Researcher: The target is bis(5'-adenosyl)-triphosphatase: MSFRFGQHLIKPSVVFLKTELSFALVNRKPVVPGHVLVCPLRPVERFRDLRPDEVADLFQVTQRVGTVVEKHFHGTSLTFSMQDGPEAGQTVKHVHVHVLPRKAGDFHRNDSIYEKLQKHDKEEEDSPVSWRSEEEMAEEAAALRVYFQ

The starting nanobody is: QVQLQESGGGLVQPGGSLRLSCAASGLTFSRSNMGWFRQAPGKEREFVAMILVLVVDPDYADSVKGRFTISRDNGKNTVYLQMDSLKPEDTAVYYCAALGFYDIGGVLPEQWDSWGQGTQVTVSS

The predicted pose of the binder on its target:
């Protein structure tokens, strides 16, 4: 069974939670340890085009996922970010919520989390990319899956 | 028990280079987050660099960006700090630190579980 994230096919091995309307997956290029994504199963481009039940499920899953990654990665706070539309930095045409566990001193003072997320989304044009392997992603997904059993 | 041992410190002229090494034992190195901190006389221990297993790019203090490079060799259980274009302000005892696999890391010394004994770096004309 494959999941769709925009035009990308996502292997179940990197997905750690699925509901009837949403799924959560580990990130290939996390900006902090525990940076994960929560997506609706339907590949809807814009947030305004989700059905009310999809919005509710997305944010319930986001809340559950946030609690787990905060605990697993020993965070004390969470950042949730959605880039909706190209001017907000959306590069994959599929609604997704970034979930990032945080703690004091996790970023250098000169960068904001939002700037790192925008740089991350644009790295294909300006920087060599070194991505995590599927095996590393699958291991992280397996560890997170334990919290939802 | 975790042991971290730094080496490679010494006296160097401004503009010079040094490579610090930190040999680690008593941990699963390929699953350990590693960092470098430093402490000048009379000052607090401050963040220099870190390399986290789950984040591809290392992170650096602004004062050392472009001059220092952190790297690791999992085959030798060693983390390195290549220090180029050294300045007198870089004079300090340099400490290696380690964290577990599922920790966020960070710039605050109290967030790190294990520490080495330090190696002195002196940059003097």
């Amino acid at each position: 069974m494959s999941f769709r994230f925009g035009q990308h096919l996502i292997k179940p091995s990197v997905v750690f939670l699925k509901t009837e309307l949403s799924f959560a997956l580990v990130n290939r290029k996390p900006v902090v340890p525990g940076h994960v994504l929560v997506c609706p199963l339907r590949p809807v481009e814009r947030f305004r085009d989700l059905r009310p039940d999809e919005v509710a499920d997305l944010f319930q899953v986001t809340q559950r996922v946030g609690t787990v990654v905060e605990k697993h990665f020993h965070g004390t706070s969470l950042t949730f970010s959605m880039q909706d539309g190209p001017e907000a930095g959306q590069t994959v045409k599929h609604v997704h919520v970034h979930v990032l566990p945080r703690k004091a001193g996790d970023f250098h003072r000169n960068d904001s989390i939002y700037e790192k997320l925008q740089k991350h989304d644009k790295e294909e044009e300006d920087s060599p990319v070194s991505w995590r392997s599927e095996e590393e992603m699958a291991e992280e997904a397996a560890a997170l899956r334990v919290y939802f059993q | 028990q975790v042991q971290l041992q730094e080496s490679g410190g010494g006296l160097v002229q401004p503009g010079g280079s040094l490579r610090l090494s930190c040999a680690a034992s008593g941990l699963t190195f390929s699953r350990s987050n590693m960092g470098w901190f430093r402490q000048a006389p009379g000052k607090e221990r401050e963040f220099v660099a870190m390399i986290l297993v789950l984040v591809v790019d290392p992170d650096y203090a602004d004062s050392v960006k472009g001059r220092f490079t952190i790297s690791r060799d999992n085959g030798k259980n060693t983390v390195y700090l290549q220090m180029d274009s050294l300045k007198p302000e870089d004079t300090a005892v340099y400490y290696c630190a380690a964290l577990g696999f599922y920790d966020i890391g960070g710039v605050l010394p109290e967030q790190w579980d294990s520490w080495g004994q330090g190696t002195q770096v002196t940059v003097s004309s």

How does it sit?

Modeller: The structures and binding outcomes here are computed estimates, not measurements. Numbering is sequential along each chain, without an antibody scheme.

In the binder's CDR2, L52, L54 and V55 gather around target P33, with L54 also reaching target F73. In CDR3, Y102 lies against target H72 and F73, D103 hydrogen-bonds to target H74, and I104 meets target F73 and P101 through K103. Binder V107, L108 and Q111 follow the target loop from K103 to G105. This is our reference until a design improves on it.

Researcher: What do the binder swaps L99->V/G100->P do?

Modeller: They are expected to reduce affinity sharply. Neither original CDR3 residue holds a steady target contact, and the variant cannot be placed reliably. Proline restricts the backbone and could distort the loop, but its effect is not separated from valine's.

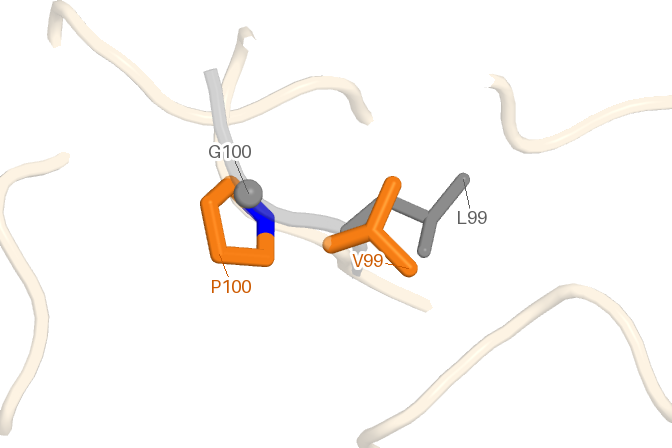
L99->V/G100->P laid onto the reference pose, with old side chains gray and new ones orange; target residues, blue elsewhere, are too distant to appear. Throughout, dashed lines are the polar contacts of just the one model drawn; only those that persist from model to model count as bonds in the text.

Researcher: And I104->V?

Modeller: That is predicted to be strongly deleterious. Isoleucine packs against target F73 and P101 through K103, while valine, one carbon shorter, yields no dependable pose. The contacts do not explain so large a penalty.

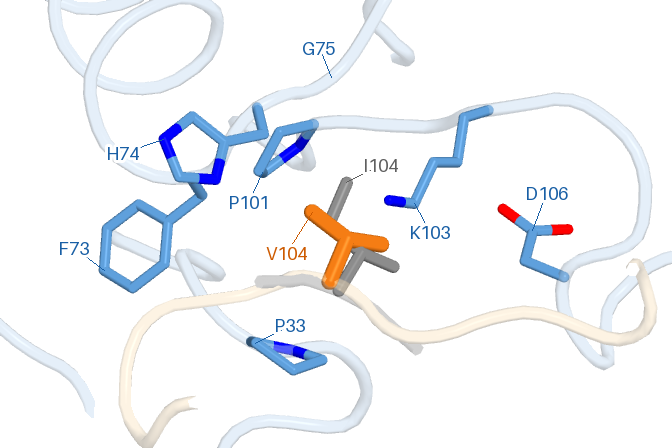
I104->V near target P33, F73, P101 and K103.

Researcher: What about L52->F?

Modeller: The swap is predicted to be neutral, so the reference keeps leucine. Both side chains rest on target P33, suggesting that the ring fits but adds little.

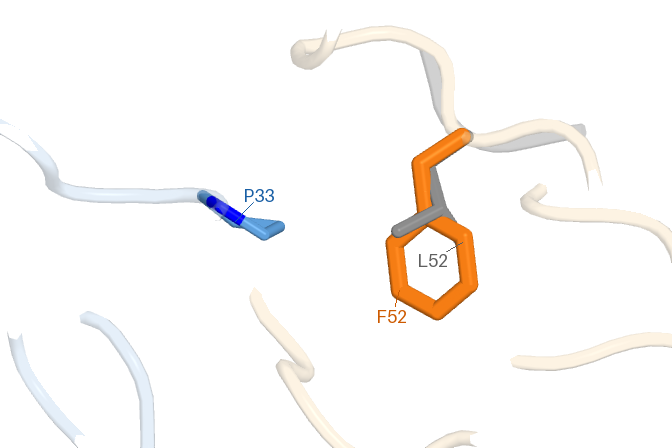
L52->F beside target P33.

Researcher: How does I104->R fare?

Modeller: It is expected to hurt. The binding arrangement becomes uncertain, though a positive charge may be unwelcome where isoleucine lies against target R102 and K103.

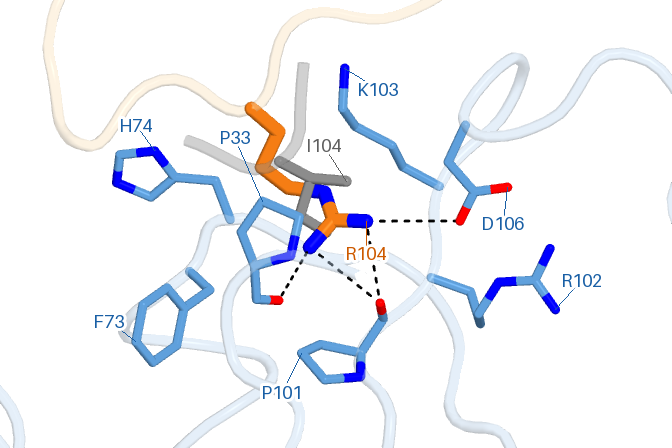
I104->R near target F73, R102 and K103.

Researcher: What comes of Y102->M/G106->H?

Modeller: A large drop in affinity is expected. In the reference, tyrosine packs against target H72 and F73, and glycine only grazes target G105 and D106. With no trustworthy pose for the pair, neither swap can be singled out.

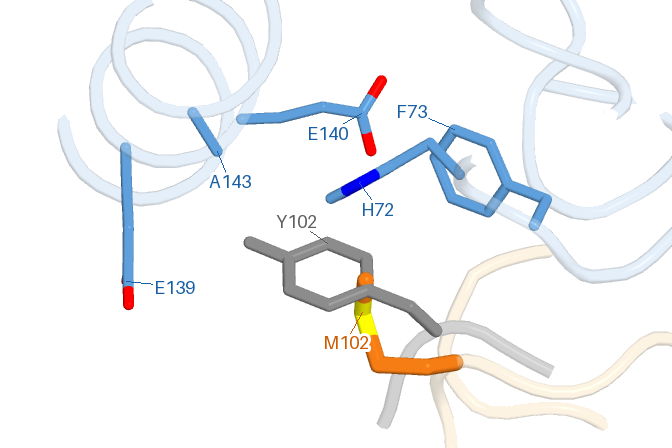
Y102->M near target H72, F73 and E140.

Researcher: And L52->M/L54->W?

Modeller: Together they are expected to hurt badly. Both leucines cover target P33, and binder L54 also meets target F73. Tryptophan might crowd that patch, but the design has no settled placement to confirm it.

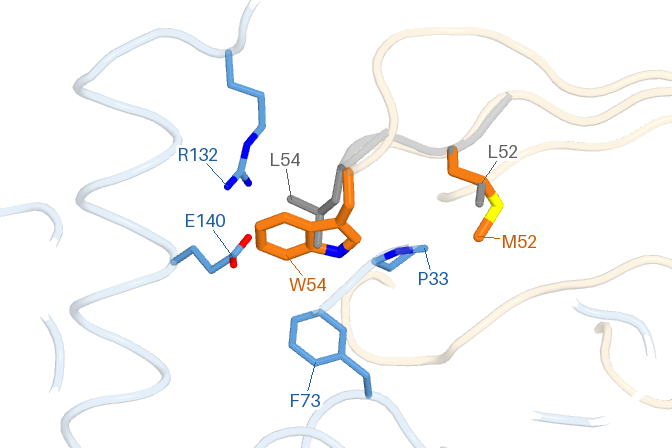
L52->M/L54->W laid onto the reference pose, near target P33, F73 and R132.

Researcher: What does G106->Y do?

Modeller: It is predicted to be highly deleterious. The binder's glycine just brushes target G105 and D106, and no credible complex emerges with tyrosine. The loop may need glycine's small size or backbone freedom, even where it touches little.

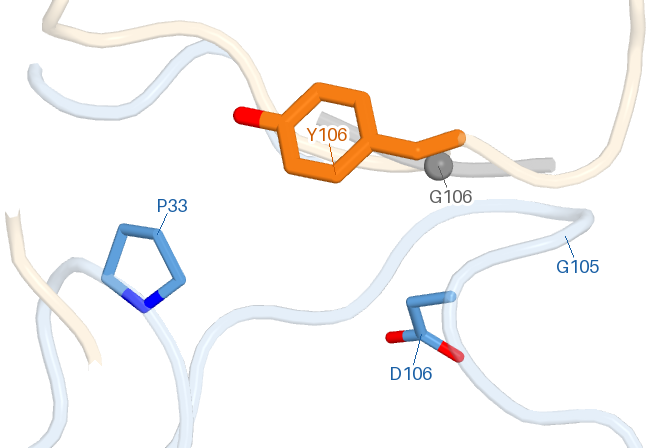
G106->Y near target P33, G105 and D106.

Researcher: How about Y102->H/I104->L?

Modeller: This design is expected to reduce affinity. Both original residues lean on target F73, and their replacements cannot be located with confidence. A more polar ring or altered branching could disturb that packing.

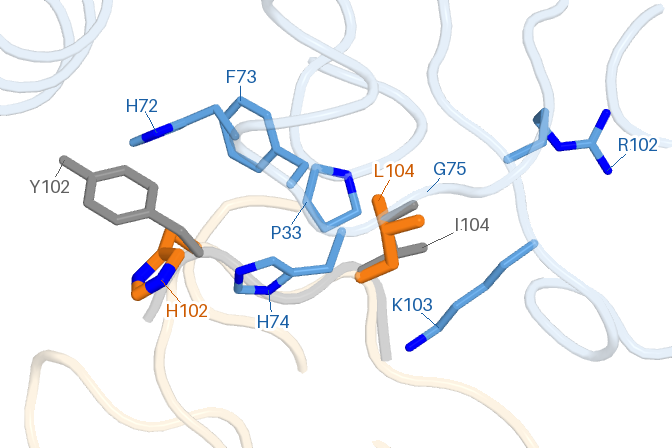
Y102->H/I104->L near target H72, F73 and K103.

Researcher: And Y102->S?

Modeller: Serine is predicted to be deleterious. Its contacts are uncertain, but such a small polar side chain probably cannot cover target H72 and F73 as tyrosine does.

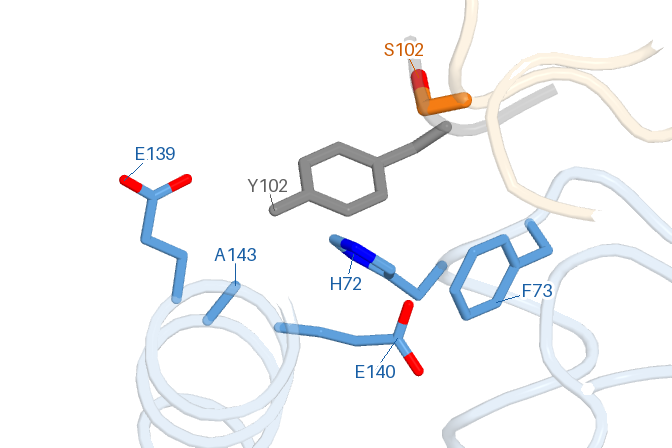
Y102->S near target H72, F73 and A143.

Researcher: What happens with L54->I/L108->V?

Modeller: The pair is expected to enhance affinity and becomes the reference. Binder I54 keeps target P33 and F73 and adds P30, while binder V108 only skims target A104, where leucine packs. A like-charge approach between binder D57 and target E123 also disappears. Broader nonpolar packing and less repulsion may explain the gain, though neither swap is isolated.

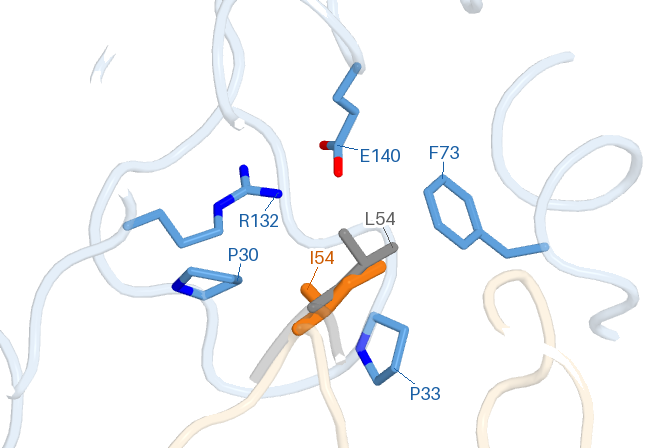
L54->I near target P30, P33 and F73.

Researcher: From there, what about I54->Q/V107->Y?

Modeller: Affinity is expected to fall steeply. Binder I54 covers the target's proline patch, and binder V107 makes a backbone-to-backbone hydrogen bond with target G105. The variant lacks a reliable pose; glutamine's polarity, tyrosine's bulk or both could be responsible.

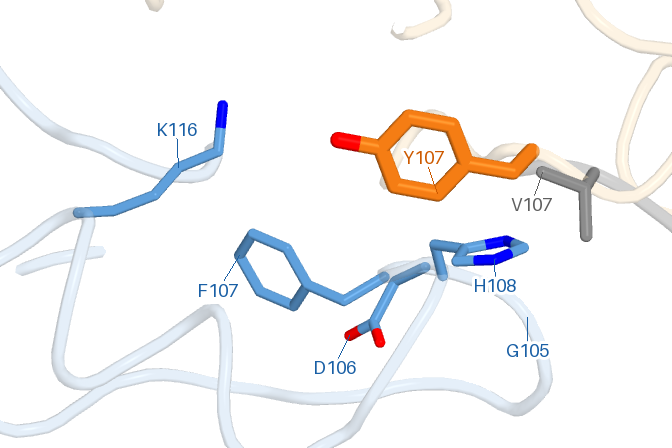
V107->Y near target G105, F107 and H108.

Researcher: And I54->G/I104->W?

Modeller: That design is predicted to be severely deleterious. Glycine removes the side chain lying on target P30, P33 and F73, while tryptophan adds bulk where isoleucine meets the target loop around R102. Either could matter, and the new arrangement is unresolved.

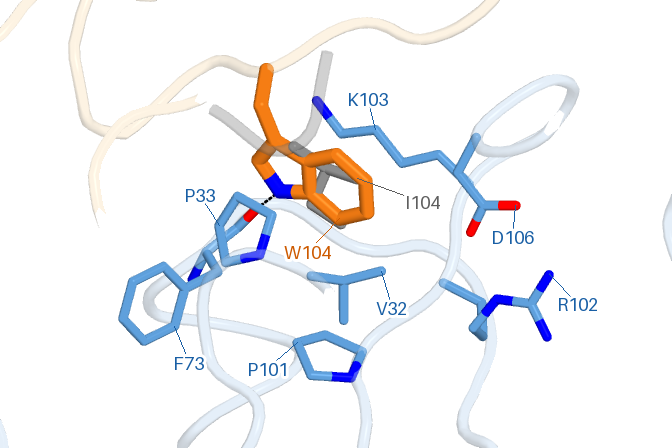
I104->W near target P33, F73 and R102.

Researcher: What do M50->H/D59->E change?

Modeller: They are predicted to be neutral and are not kept. Binder E59 gains a salt bridge with target K116, while histidine loses methionine's faint touch on target D106. A new charge pair may gain little once the cost of shedding water is paid.

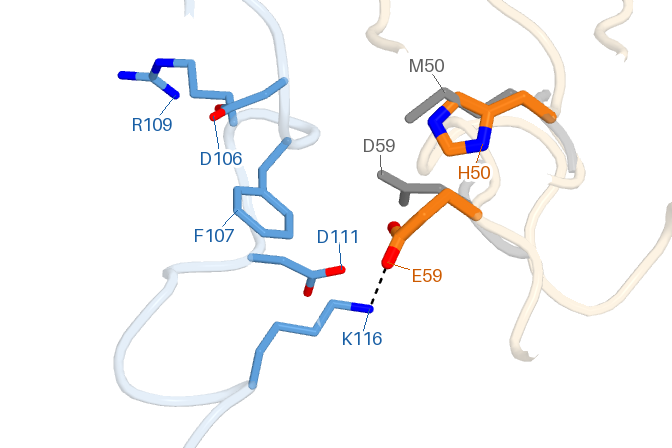
M50->H/D59->E near target D106, R109 and K116.

Researcher: How does Y102->L fare?

Modeller: Leucine is expected to help, and it joins the reference. It packs against target H72 and F73 just as tyrosine does, so the contacts alone do not explain the gain. Nonpolar coverage apparently suffices without an aromatic ring.

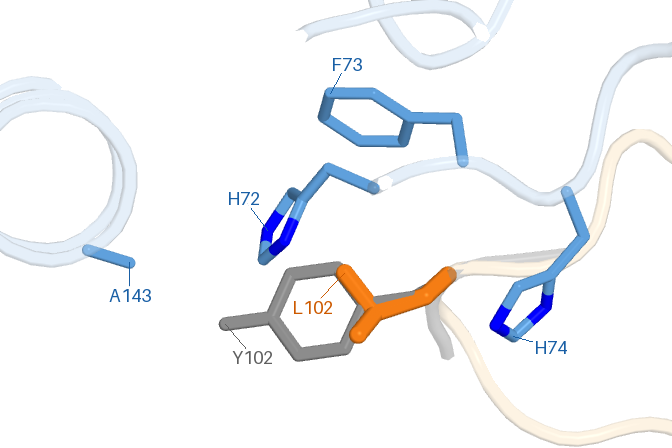
Y102->L near target H72, F73 and H74.

Researcher: What about I104->S/Q111->N?

Modeller: This pair is predicted to be beneficial, and both swaps carry forward. Serine rests against target P33, giving up isoleucine's contacts with target P101 through K103 and D106. Asparagine retains glutamine's packing on target K103 and hydrogen bond to the target A104 backbone.

Elsewhere, binder D59 gains a salt bridge with target K116, and binder V107 and V108 settle onto target F107 and G105, respectively. The shorter side chains may let the loop seat differently, but the credit belongs to the pair.

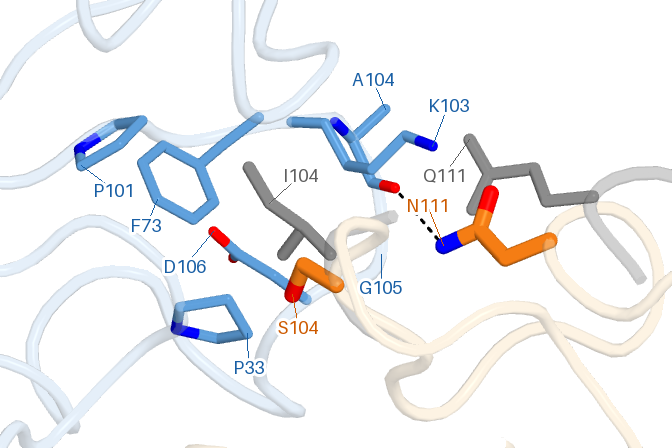
I104->S/Q111->N near target P33, K103 and A104.

Researcher: And N111->Y?

Modeller: It is expected to reduce affinity. Tyrosine keeps asparagine's contacts and adds packing on target A104. However, binder I54 loses target F73, binder V56 loses target R132, and the salt bridge to target K116 breaks. Accommodating the ring may shift the rest of the binder.

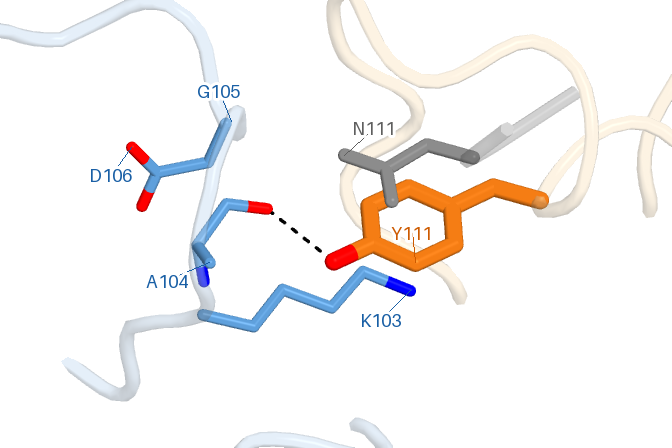
N111->Y near target K103, A104 and G105.

Researcher: What comes of D57->S/L102->I?

Modeller: These swaps are expected to hurt. Serine loses aspartate's glancing contact with target K29 and S130, while isoleucine keeps target H72 and F73 and adds H74. Those small differences offer no clear explanation.

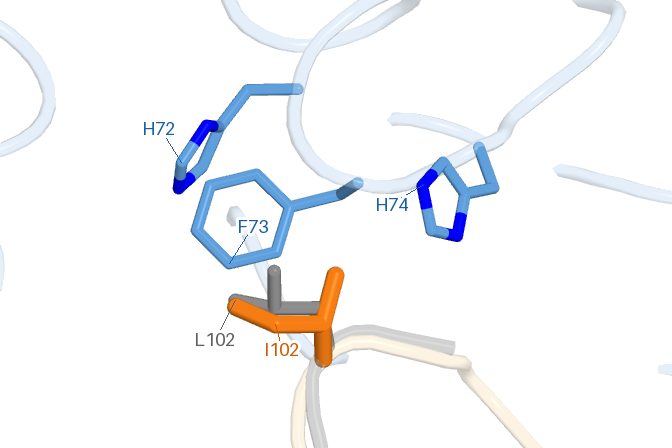
L102->I near target H72, F73 and H74.

Researcher: And S104->F/N111->T?

Modeller: The combination is predicted to be deleterious. Phenylalanine extends from target P33 to V32, D106 and F107, but threonine loses the hydrogen bond to target A104 and the packing on target K103. Binder V107 also stops packing against target G105. The losses along that loop may outweigh the ring's added contact.

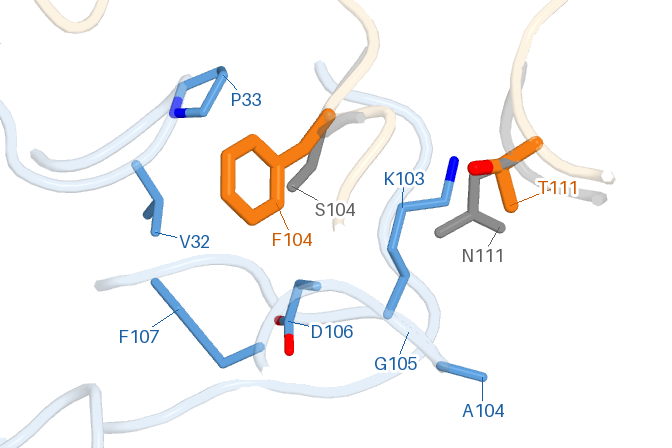
S104->F/N111->T near target P33, K103, A104 and F107.

Researcher: Which design is best overall?

Modeller: The one carrying L54->I/Y102->L/I104->S/L108->V/Q111->N. Together these swaps are expected to enhance affinity greatly over the start, and the interface is confidently predicted.

Its sequence is: QVQLQESGGGLVQPGGSLRLSCAASGLTFSRSNMGWFRQAPGKEREFVAMILVIVVDPDYADSVKGRFTISRDNGKNTVYLQMDSLKPEDTAVYYCAALGFLDSGGVVPENWDSWGQGTQVTVSS

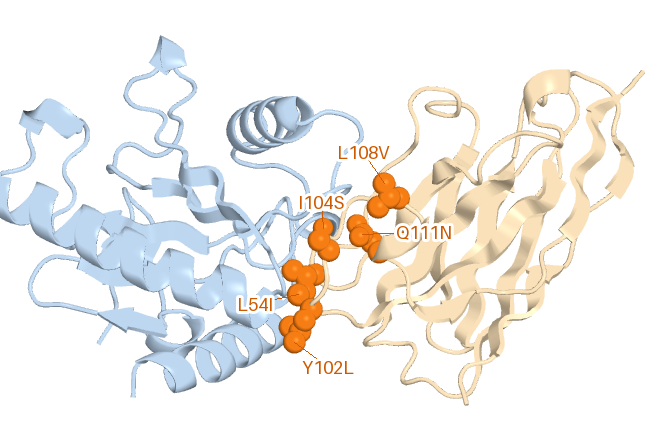
The whole final complex, with the target pale blue, the binder pale orange and side chains that differ from the start as orange spheres.

Researcher: So what does this target want from a binder?

Modeller: The predictions favor medium-sized nonpolar side chains over target P30 through P33, H72 and F73, supplied by binder L52, I54, V55 and L102, with phenylalanine tolerated at 52. Binder V56 lies against target S130 and R132.

Along the target loop from K103 to H108, they favor compact residues and hydrogen bonds to the backbone: binder V107 bonds with target G105, binder V108 packs beside it, and binder N111 bonds with target A104. The binder's acidic D59, D62 and D103 meet target K116, R109 and H74, respectively.

Binder position 104 seems to depend on its surroundings. Serine is favored alongside N111 in the improved loop, yet valine is strongly disfavored in the starting one, so smaller is no general rule.

The predictions argue against serine at binder position 102, arginine at 104, and tyrosine at 106 or 111. Proline at 100, tyrosine at 107, aromatic residues at 104, and glycine, glutamine or tryptophan at 54 also look risky, although that evidence comes only from paired swaps.